The target here is a carboxypeptidase regulatory-like domain-containing protein from a Flavobacteriales bacterium, and the binder is a nanobody. Every structure and every binding outcome below is computed; none is measured.

Target sequence: MRILLTAFLVGQVLLSHAVQLRVFGPVTDLETRAPLADVLVRVYKDGVKQKVLHTGVNGHYSFVLDNGSSYILRFSLPGRVTKCYAIDTHGPSWEDDNRIVDLSIEMTLFPTVPGLDLTFFDLPMGIARFTPMTGYLSWNDTYAQDIRSEVDRLMAEVAHRRQAIAAVDQRTLHQ
Starting design: QVQLQESGGGLVQAGGSLRLSCAASGNIFLIGTMGWYRQAPGKEREFVAAIDMDGDTKYADSVKGRFTISRDNAKNTVYLQMNSLKPEDTAVYYCASNGRLYWGQGTQVTVSS

Computed backbone of the complex, before any changes:
Amino acid sequence: MRILLTAFLVGQVLLSHAVQLRVFGPVTDLETRAPLADVLVRVYKDGVKQKVLHTGVNGHYSFVLDNGSSYILRFSLPGRVTKCYAIDTHGPSWEDDNRIVDLSIEMTLFPTVPGLDLTFFDLPMGIARFTPMTGYLSWNDTYAQDIRSEVDRLMAEVAHRRQAIAAVDQRTLHQ
Amino acid sequence: QVQLQESGGGLVQAGGSLRLSCAASGNIFLIGTMGWYRQAPGKEREFVAAIDMDGDTKYADSVKGRFTISRDNAKNTVYLQMNSLKPEDTAVYYCASNGRLYWGQGTQVTVSS
Repeated sequence: MRILLTAFLVGQVLLSHAVQLRVFGPVTDLETRAPLADVLVRVYKDGVKQKVLHTGVNGHYSFVLDNGSSYILRFSLPGRVTKCYAIDTHGPSWEDDNRIVDLSIEMTLFPTVPGLDLTFFDLPMGIARFTPMTGYLSWNDTYAQDIRSEVDRLMAEVAHRRQAIAAVDQRTLHQ
Repeated sequence: QVQLQESGGGLVQAGGSLRLSCAASGNIFLIGTMGWYRQAPGKEREFVAAIDMDGDTKYADSVKGRFTISRDNAKNTVYLQMNSLKPEDTAVYYCASNGRLYWGQGTQVTVSS
């Protein structure tokens, strides 16, 4: 009885402590920063679509992630470039811990540009690791650096083409 | 990192059909949109078709109605069904992931008259 209790208690001491992560925040227009209602939010868990949400009238979404999975959240609105981010929640967890840590993540969307290939934005704009045992989250800075130059190049091209469209529209209004 | 492996290329008569496959492996976060590009000898690489995680597709005008891209997310595999093939479809076909960040080594498609 003492040996069995000791072995059982030692096994219980090896269990890790865990929290869950809730991601939430606004989806906004890149140029105006206005909130975007009715944005389709597709939640992929381990490559499989788990759930579909929509942003409310205030442009907000909210979702609690399960631990032990790879998540991608994709944000879509007609006429705009779909964007996403990724969160890895793998790691040891404590099954009796029901605490939730909140993380606000703003997603900015911008209109498609005719003739410009923007499929690069299907890559996550950020990849984070959430550590269930500690409740800490860290963004992958190496990944962010790896994509930075192409994101900057494409956003400069988007800005340039939108300025050209605006100049044509201004000229039309003066005629 | 992502590795892309194409298969299904070969020689086919004009008007025939061929199905290309591209299997992706590695970091699931980086697979994203998958697509096909092609390069004929002495020409620039050109876009053929793409499919995103949601199953939404895009095609080059030269292949619309003849080619169909599809994907199986459980297998991380994308397919290109090529029908009504023409000699001008002769090229090396490359699988590419999202934003052309990762490329396969290519598979030869030759359409004889």

Residues are numbered sequentially along each chain. The starting design meets the target with all three of its loops. In CDR1, binder Phe29 sits among target Ser70, Ile72, Ala86, Ile87, Asp88 and Ile127. Beside it, Ile28 packs on Ser70, Leu30 on Tyr143, and Thr33 hydrogen-bonds to Asp122. In CDR2, Asp52 and Asp54 form salt bridges with target Arg74, Asp54 also pairs with Arg42, and Met53 lies against Tyr44, Ile72 and Arg74. In CDR3, Asn98 reaches Asp122 and Leu123, Arg100 pairs with Asp117, and Leu101 rests on Leu123. Each candidate below changes the best design so far.

Problem: The first candidate carries N98G in CDR3. The Asn98 side chain hydrogen-bonds to the backbone of target Asp122 and packs on Asp122 and Leu123. What happens when that side chain is removed?

Solution: The candidate is predicted to bind better and becomes the best design so far. Gly98 keeps only a faint touch on Leu123, so the contacts don't explain the gain. Perhaps the smaller residue lets the loop settle more easily.

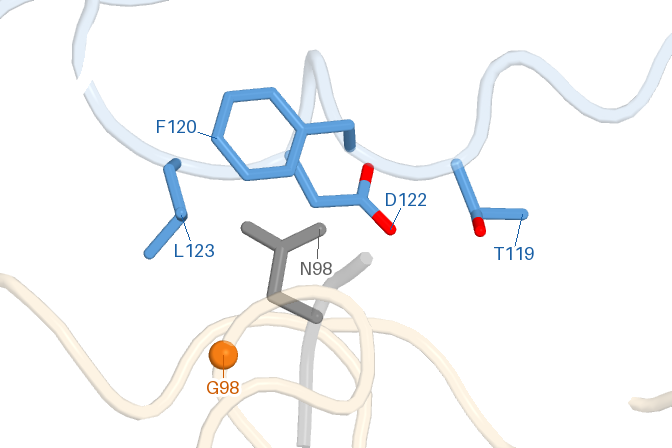
Close-up of N98G, with the old side chain in gray, the new one in orange and target Thr119, Phe120, Asp122 and Leu123 in blue. Each close-up shows one of several predicted models, with close polar atoms joined by dashes; only those that persist from model to model count as bonds in the text.

Problem: Next comes L30F in CDR1. Binder Leu30 now packs on target Leu123 and Tyr143. Does a larger, aromatic side chain suit this spot?

Solution: This is expected to be a weaker binder, and the edit is dropped. The pose shifts: Phe30 lands on Asp46, Gly47, Ser70 and Ile72, while neighboring Phe29 loses Ile127 and Asp54 stops packing on Arg42. The ring may simply be too big for the place Leu30 occupies.

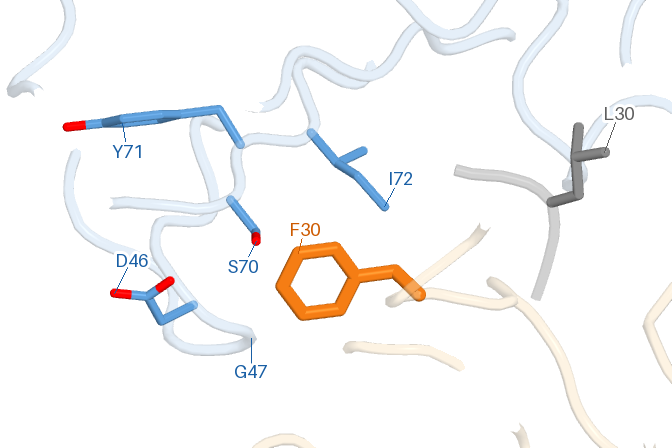
Close-up of L30F, with the old binder laid onto the new pose and target Asp46, Gly47, Ser70, Tyr71 and Ile72 drawn.

Problem: Another candidate has L101R in CDR3. Leu101 in the best design so far makes only slight contact with target Leu123. Can a long, positively charged chain do more here?

Solution: Predicted binding is stronger, and L101R is carried forward. Arg101 packs on target Phe120 and Leu123 and forms a salt bridge with Asp146. Opposite charges offer a likely reason for the gain.

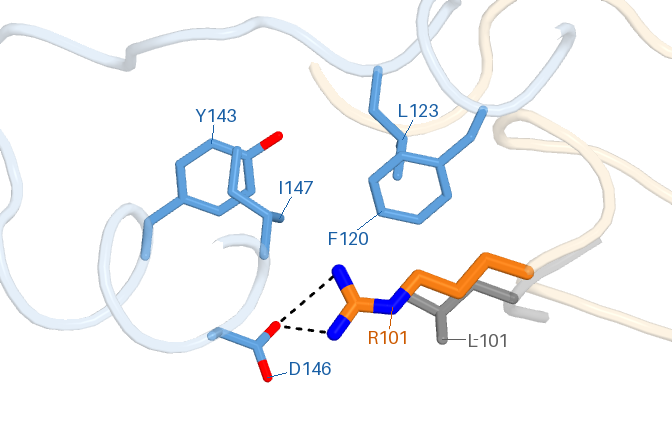
Close-up of L101R, with target Phe120, Leu123, Tyr143, Asp146 and Ile147 drawn.

Problem: Now two edits arrive together, F29I/M53V. Phe29 fills the pocket lined by target Ser70, Ile72, Ala86, Ile87, Asp88 and Ile127; Met53 packs on Tyr44, Ile72 and Arg74. Will smaller greasy side chains serve as well?

Solution: The pair is predicted to bind worse, so neither edit is kept. Ile29 holds only Ile72 and Ile127, and Val53 loses Ile72. Less buried surface probably matters, but this candidate cannot say which edit costs more.

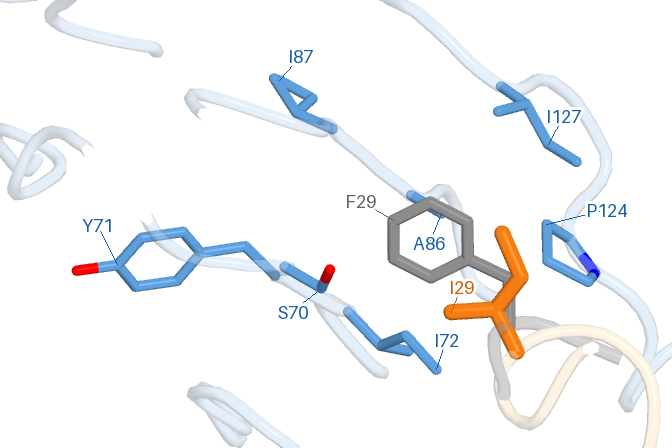
Close-up of F29I, with target Ser70, Tyr71, Ile72, Ala86, Ile87, Pro124 and Ile127 drawn.

Problem: Consider M53I alone, in CDR2. Met53 still touches target Tyr44, Ile72 and Arg74. Is a branched hydrophobic residue a fair substitute for a long, flexible one?

Solution: There is a predicted loss, and Met53 stays. Ile53 packs on Tyr44 and Arg74 but no longer on Ile72, perhaps because its side chain is shorter.

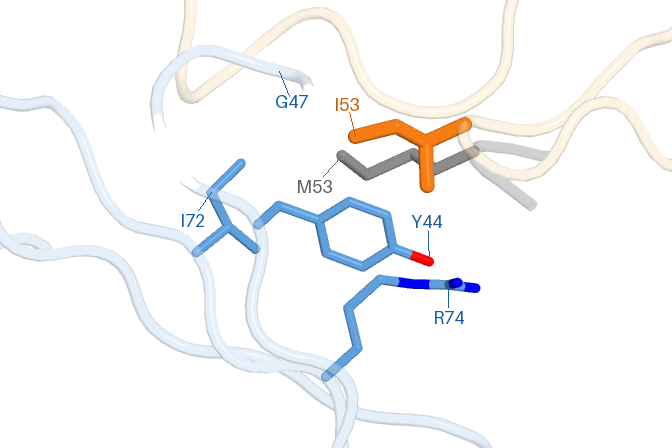
Close-up of M53I, with target Tyr44, Gly47, Ile72 and Arg74 drawn.

Problem: The next candidate combines L30D/G98A. Leu30 packs on target Leu123 and Tyr143, while Gly98 just grazes Leu123. What follows from putting a negative charge in CDR1 and a methyl group in CDR3?

Solution: It is predicted to bind much more weakly, and both edits are set aside. Asp30 retains only faint contact with Leu123 and Tyr143, although Ala98 now packs on Leu123. A charged group is a poor match for greasy Leu123, which may explain part of the loss; the share due to G98A is unknown.

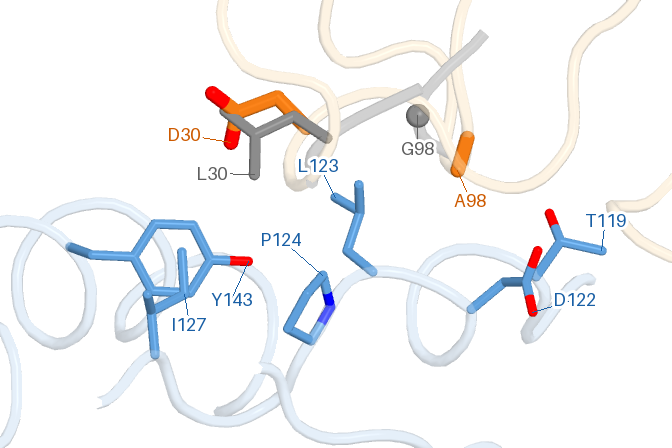
Close-up of L30D/G98A, with target Thr119, Asp122, Leu123, Pro124, Ile127 and Tyr143 drawn.

Problem: Try D52Q/R101P. Asp52 now lies only lightly against target Arg74, whereas Arg101 packs on Phe120 and Leu123 and pairs with Asp146. Can the interface accept both edits?

Solution: A large predicted loss follows, and the best design so far is unchanged. The model doesn't settle on a trustworthy placement, so no new contacts can be read. Proline cannot carry the charge that Arg101 offers Asp146, a plausible factor, but the two edits are not separated.

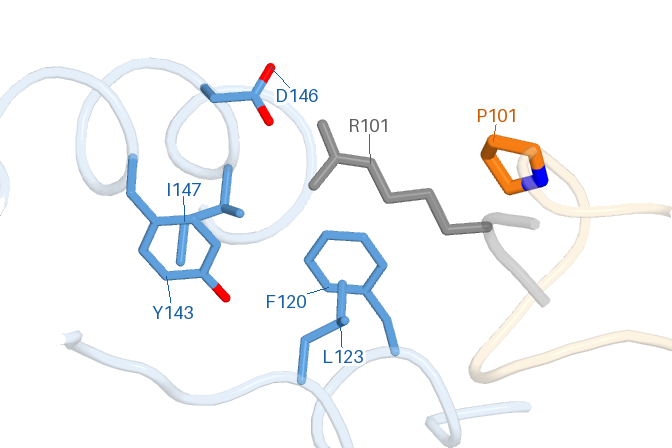
Close-up of R101P, with the variant laid onto the earlier design's pose and target Phe120, Leu123, Tyr143, Asp146 and Ile147 drawn.

Problem: Here the edits are F29S/R101Q. Phe29 is surrounded by target Ser70, Ile72, Ala86, Ile87, Asp88 and Ile127, and Arg101 packs on Phe120 and Leu123 while pairing with Asp146. How does the interface fare with two small or uncharged polar residues?

Solution: The candidate is expected to be a far weaker binder, and it is not adopted. Ser29 only brushes Ser70, Ile72, Ala86 and Pro124; Gln101 keeps Leu123 but loses the salt bridge. Binder Leu30 also trades Leu123 for Ile127, and binder Arg100 comes near target Arg153, a like charge. Lost greasy contact and lost charge pairing may both contribute.

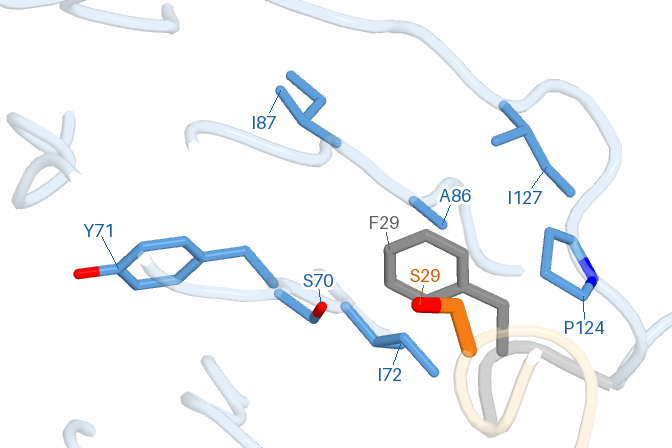
Close-up of F29S, with target Ser70, Tyr71, Ile72, Ala86, Ile87, Pro124 and Ile127 drawn.

Problem: F29V tests the same CDR1 position by itself. The old Phe29 touches six target residues, from Ser70 to Ile127. Does a small hydrophobic residue suffice?

Solution: Predicted binding is about the same, so the best design so far keeps Phe29. Val29 packs on just Ile72 and Ala86, while binder Ile28 gains contact with Asp46. Staying hydrophobic may be enough to offset the lost contacts.

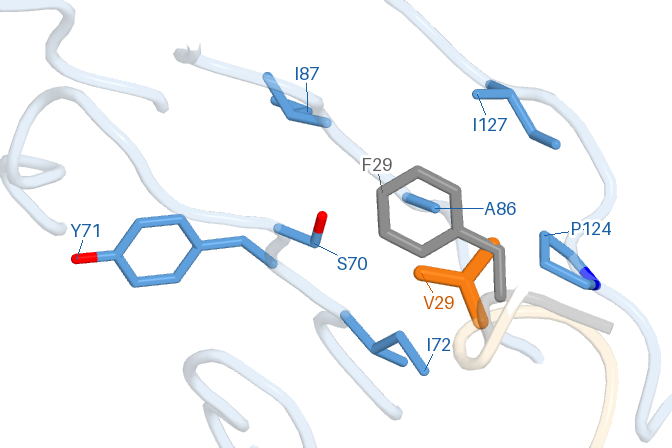
Close-up of F29V, with target Ser70, Tyr71, Ile72, Ala86, Ile87, Pro124 and Ile127 drawn.

Problem: This candidate has L30N/Y102W. Leu30 packs on target Leu123 and Tyr143; Tyr102, in CDR3, has no steady target contact. Could a new aromatic contact make up for a polar residue in CDR1?

Solution: It is predicted to bind worse, and neither edit advances. Trp102 does pack on Phe120 and Leu123, but the pose shifts: Asn30 moves to Ile72, and Arg101 swaps its salt bridge from Asp146 to Glu150. Polar Asn30 may suit this greasy surface poorly, though the edits' effects remain mixed.

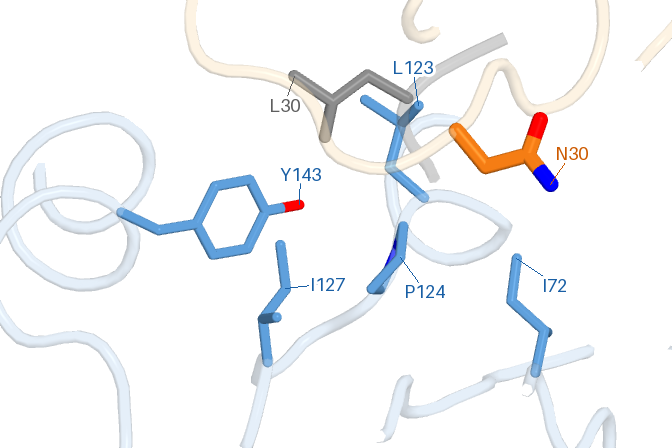
Close-up of L30N, with target Ile72, Leu123, Pro124, Ile127 and Tyr143 drawn.

Problem: What about L30R? Leu30 packs on target Leu123 and Tyr143, with acidic Asp146 close enough to tempt a positive charge.

Solution: Predicted binding is much weaker, and Leu30 remains. Arg30 packs on Tyr143 and does form a salt bridge with Asp146, yet loses Leu123. The contacts alone don't account for so large a drop; the cost of taking a charge out of water is one possibility.

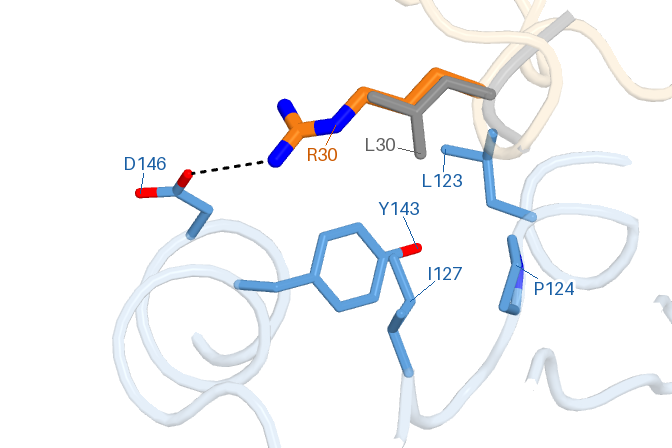
Close-up of L30R, with target Leu123, Pro124, Ile127, Tyr143 and Asp146 drawn.

Problem: D54N removes a charge from CDR2. Asp54 forms salt bridges with target Arg42, Lys49 and Arg74, and hydrogen-bonds to Tyr44. Can a neutral residue of similar size replace it?

Solution: The candidate is predicted to bind more weakly, so Asp54 is retained. Asn54 hydrogen-bonds to Arg42 and Lys49 and packs on Arg42, but all three salt bridges vanish. Arg101 also loses its pairing with Asp146. The missing negative charge is the likely reason.

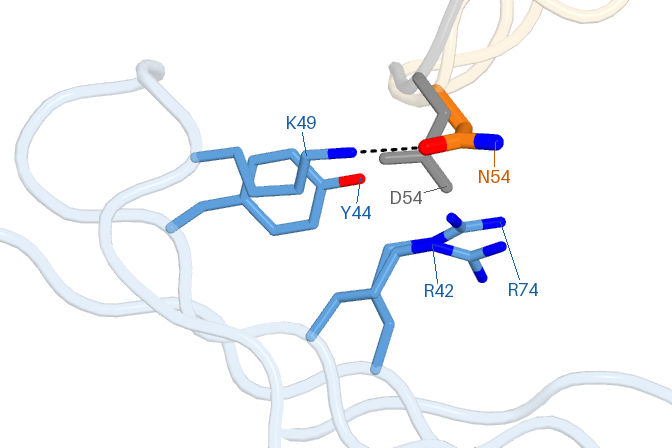
Close-up of D54N, with target Arg42, Tyr44, Lys49 and Arg74 drawn.

Problem: Take D52N/R100L. Asp52 lightly touches target Arg74, and Arg100 holds a salt bridge with Asp117. What does removing both charges do?

Solution: This pair is predicted to bind more tightly and becomes the best design so far. Oddly, the contacts don't show why: Asn52 only grazes Arg74 and Asp122, Leu100 has no steady contact, Leu30 no longer packs on Leu123, and Arg101 loses its salt bridge with Asp146. Neither edit can claim the gain.

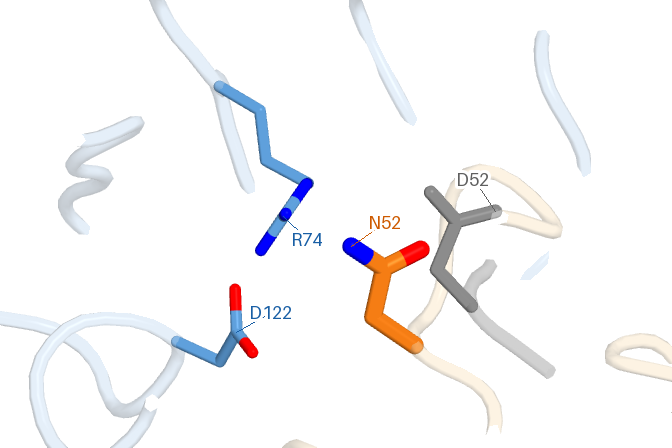
Close-up of D52N, with target Arg74 and Asp122 drawn.

Problem: L30R can be asked again in this new setting, where Leu30 packs on target Tyr143 alone. Does the changed background make arginine welcome?

Solution: No; a large predicted loss appears, and Leu30 stays. Arg30 still packs on Tyr143, but forms no salt bridge, and the pose shifts. Ile28 leaves Ser70 and Asp54 stops packing on Arg74, even as Asn73 hydrogen-bonds to the backbone of Gly47 and Arg101 packs on Phe120. Again, charge at this position seems unfavorable.

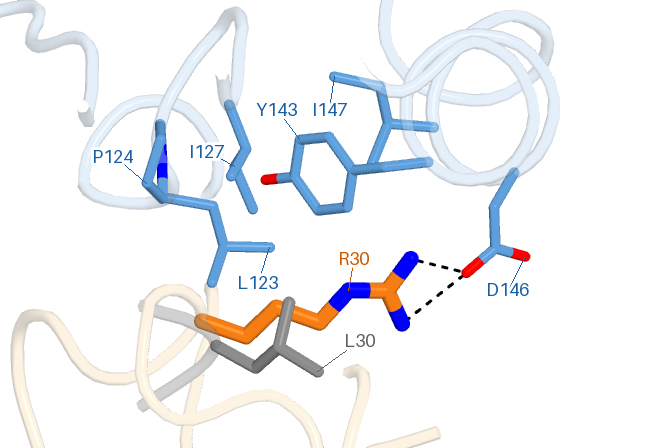
Close-up of L30R in the newer background, with target Leu123, Pro124, Ile127, Tyr143, Asp146 and Ile147 drawn.

Problem: F29L/G32A changes CDR1 twice. Phe29 still packs on target Ser70, Ile72, Ala86, Ile87, Asp88 and Ile127, and Gly32 lightly touches Asp122 and Leu123. Are these modest edits tolerated?

Solution: The candidate is predicted to bind far worse, and neither edit is kept. Leu29 merely skims Ser70, Ile72 and Ala86, and Ala32 skims Arg74 and Asp122. The pose shifts, with Ile28 losing Ser70 and Asp54 no longer packing on Arg42 or Arg74, while new contacts elsewhere don't compensate. Poorer filling by Leu29 may matter, but G32A could be equally responsible.

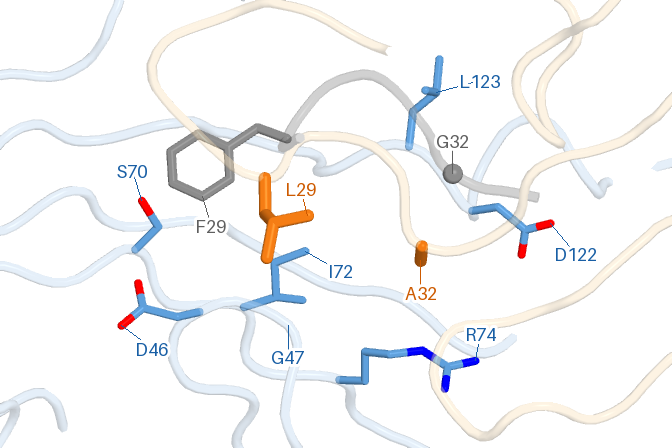
Close-up of F29L/G32A, with target Asp46, Gly47, Ser70, Ile72, Arg74, Asp122 and Leu123 drawn.

The overall best is therefore the design carrying N98G, L101R, D52N and R100L, predicted to bind far better than the start, with a confidently modelled interface.

Final design: QVQLQESGGGLVQAGGSLRLSCAASGNIFLIGTMGWYRQAPGKEREFVAAINMDGDTKYADSVKGRFTISRDNAKNTVYLQMNSLKPEDTAVYYCASGGLRYWGQGTQVTVSS

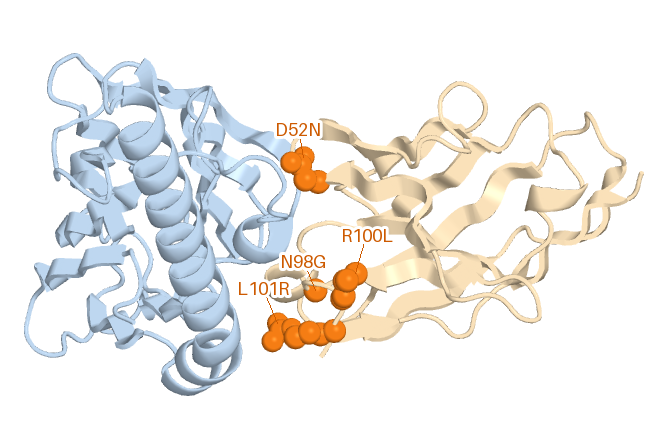
The whole final complex, with the target in pale blue, the binder in pale orange and the side chains that differ from the start as orange spheres.

What does this target want from a binder? The predictions favor an interface carried mainly by CDR1 and CDR2. Position 29 calls for a hydrophobic side chain: Phe fills the pocket around Ile72, Ala86 and Ile127, and Val is about as good, while Ser, Ile and Leu appear only in losing pairs. Position 30 favors Leu. Phe alone is worse and Arg alone much worse in two backgrounds; Asp and Asn also lose, though alongside other edits. Position 53 favors Met, which reaches Tyr44, Ile72 and Arg74, over the shorter Ile. Position 54 favors the negative charge of Asp facing basic Arg42 and Arg74. Thr33, hydrogen-bonded to Asp122, is worth keeping, although no edit tests it.

In CDR3, Gly is favored over Asn at 98 and Arg over Leu at 101, though Arg101's salt bridge is absent from the final interface. Asn52 and Leu100 help as a pair, for reasons the contacts leave open. The predictions advise against charge at position 30, loss of charge at 54, and judging an edit by its new contacts alone.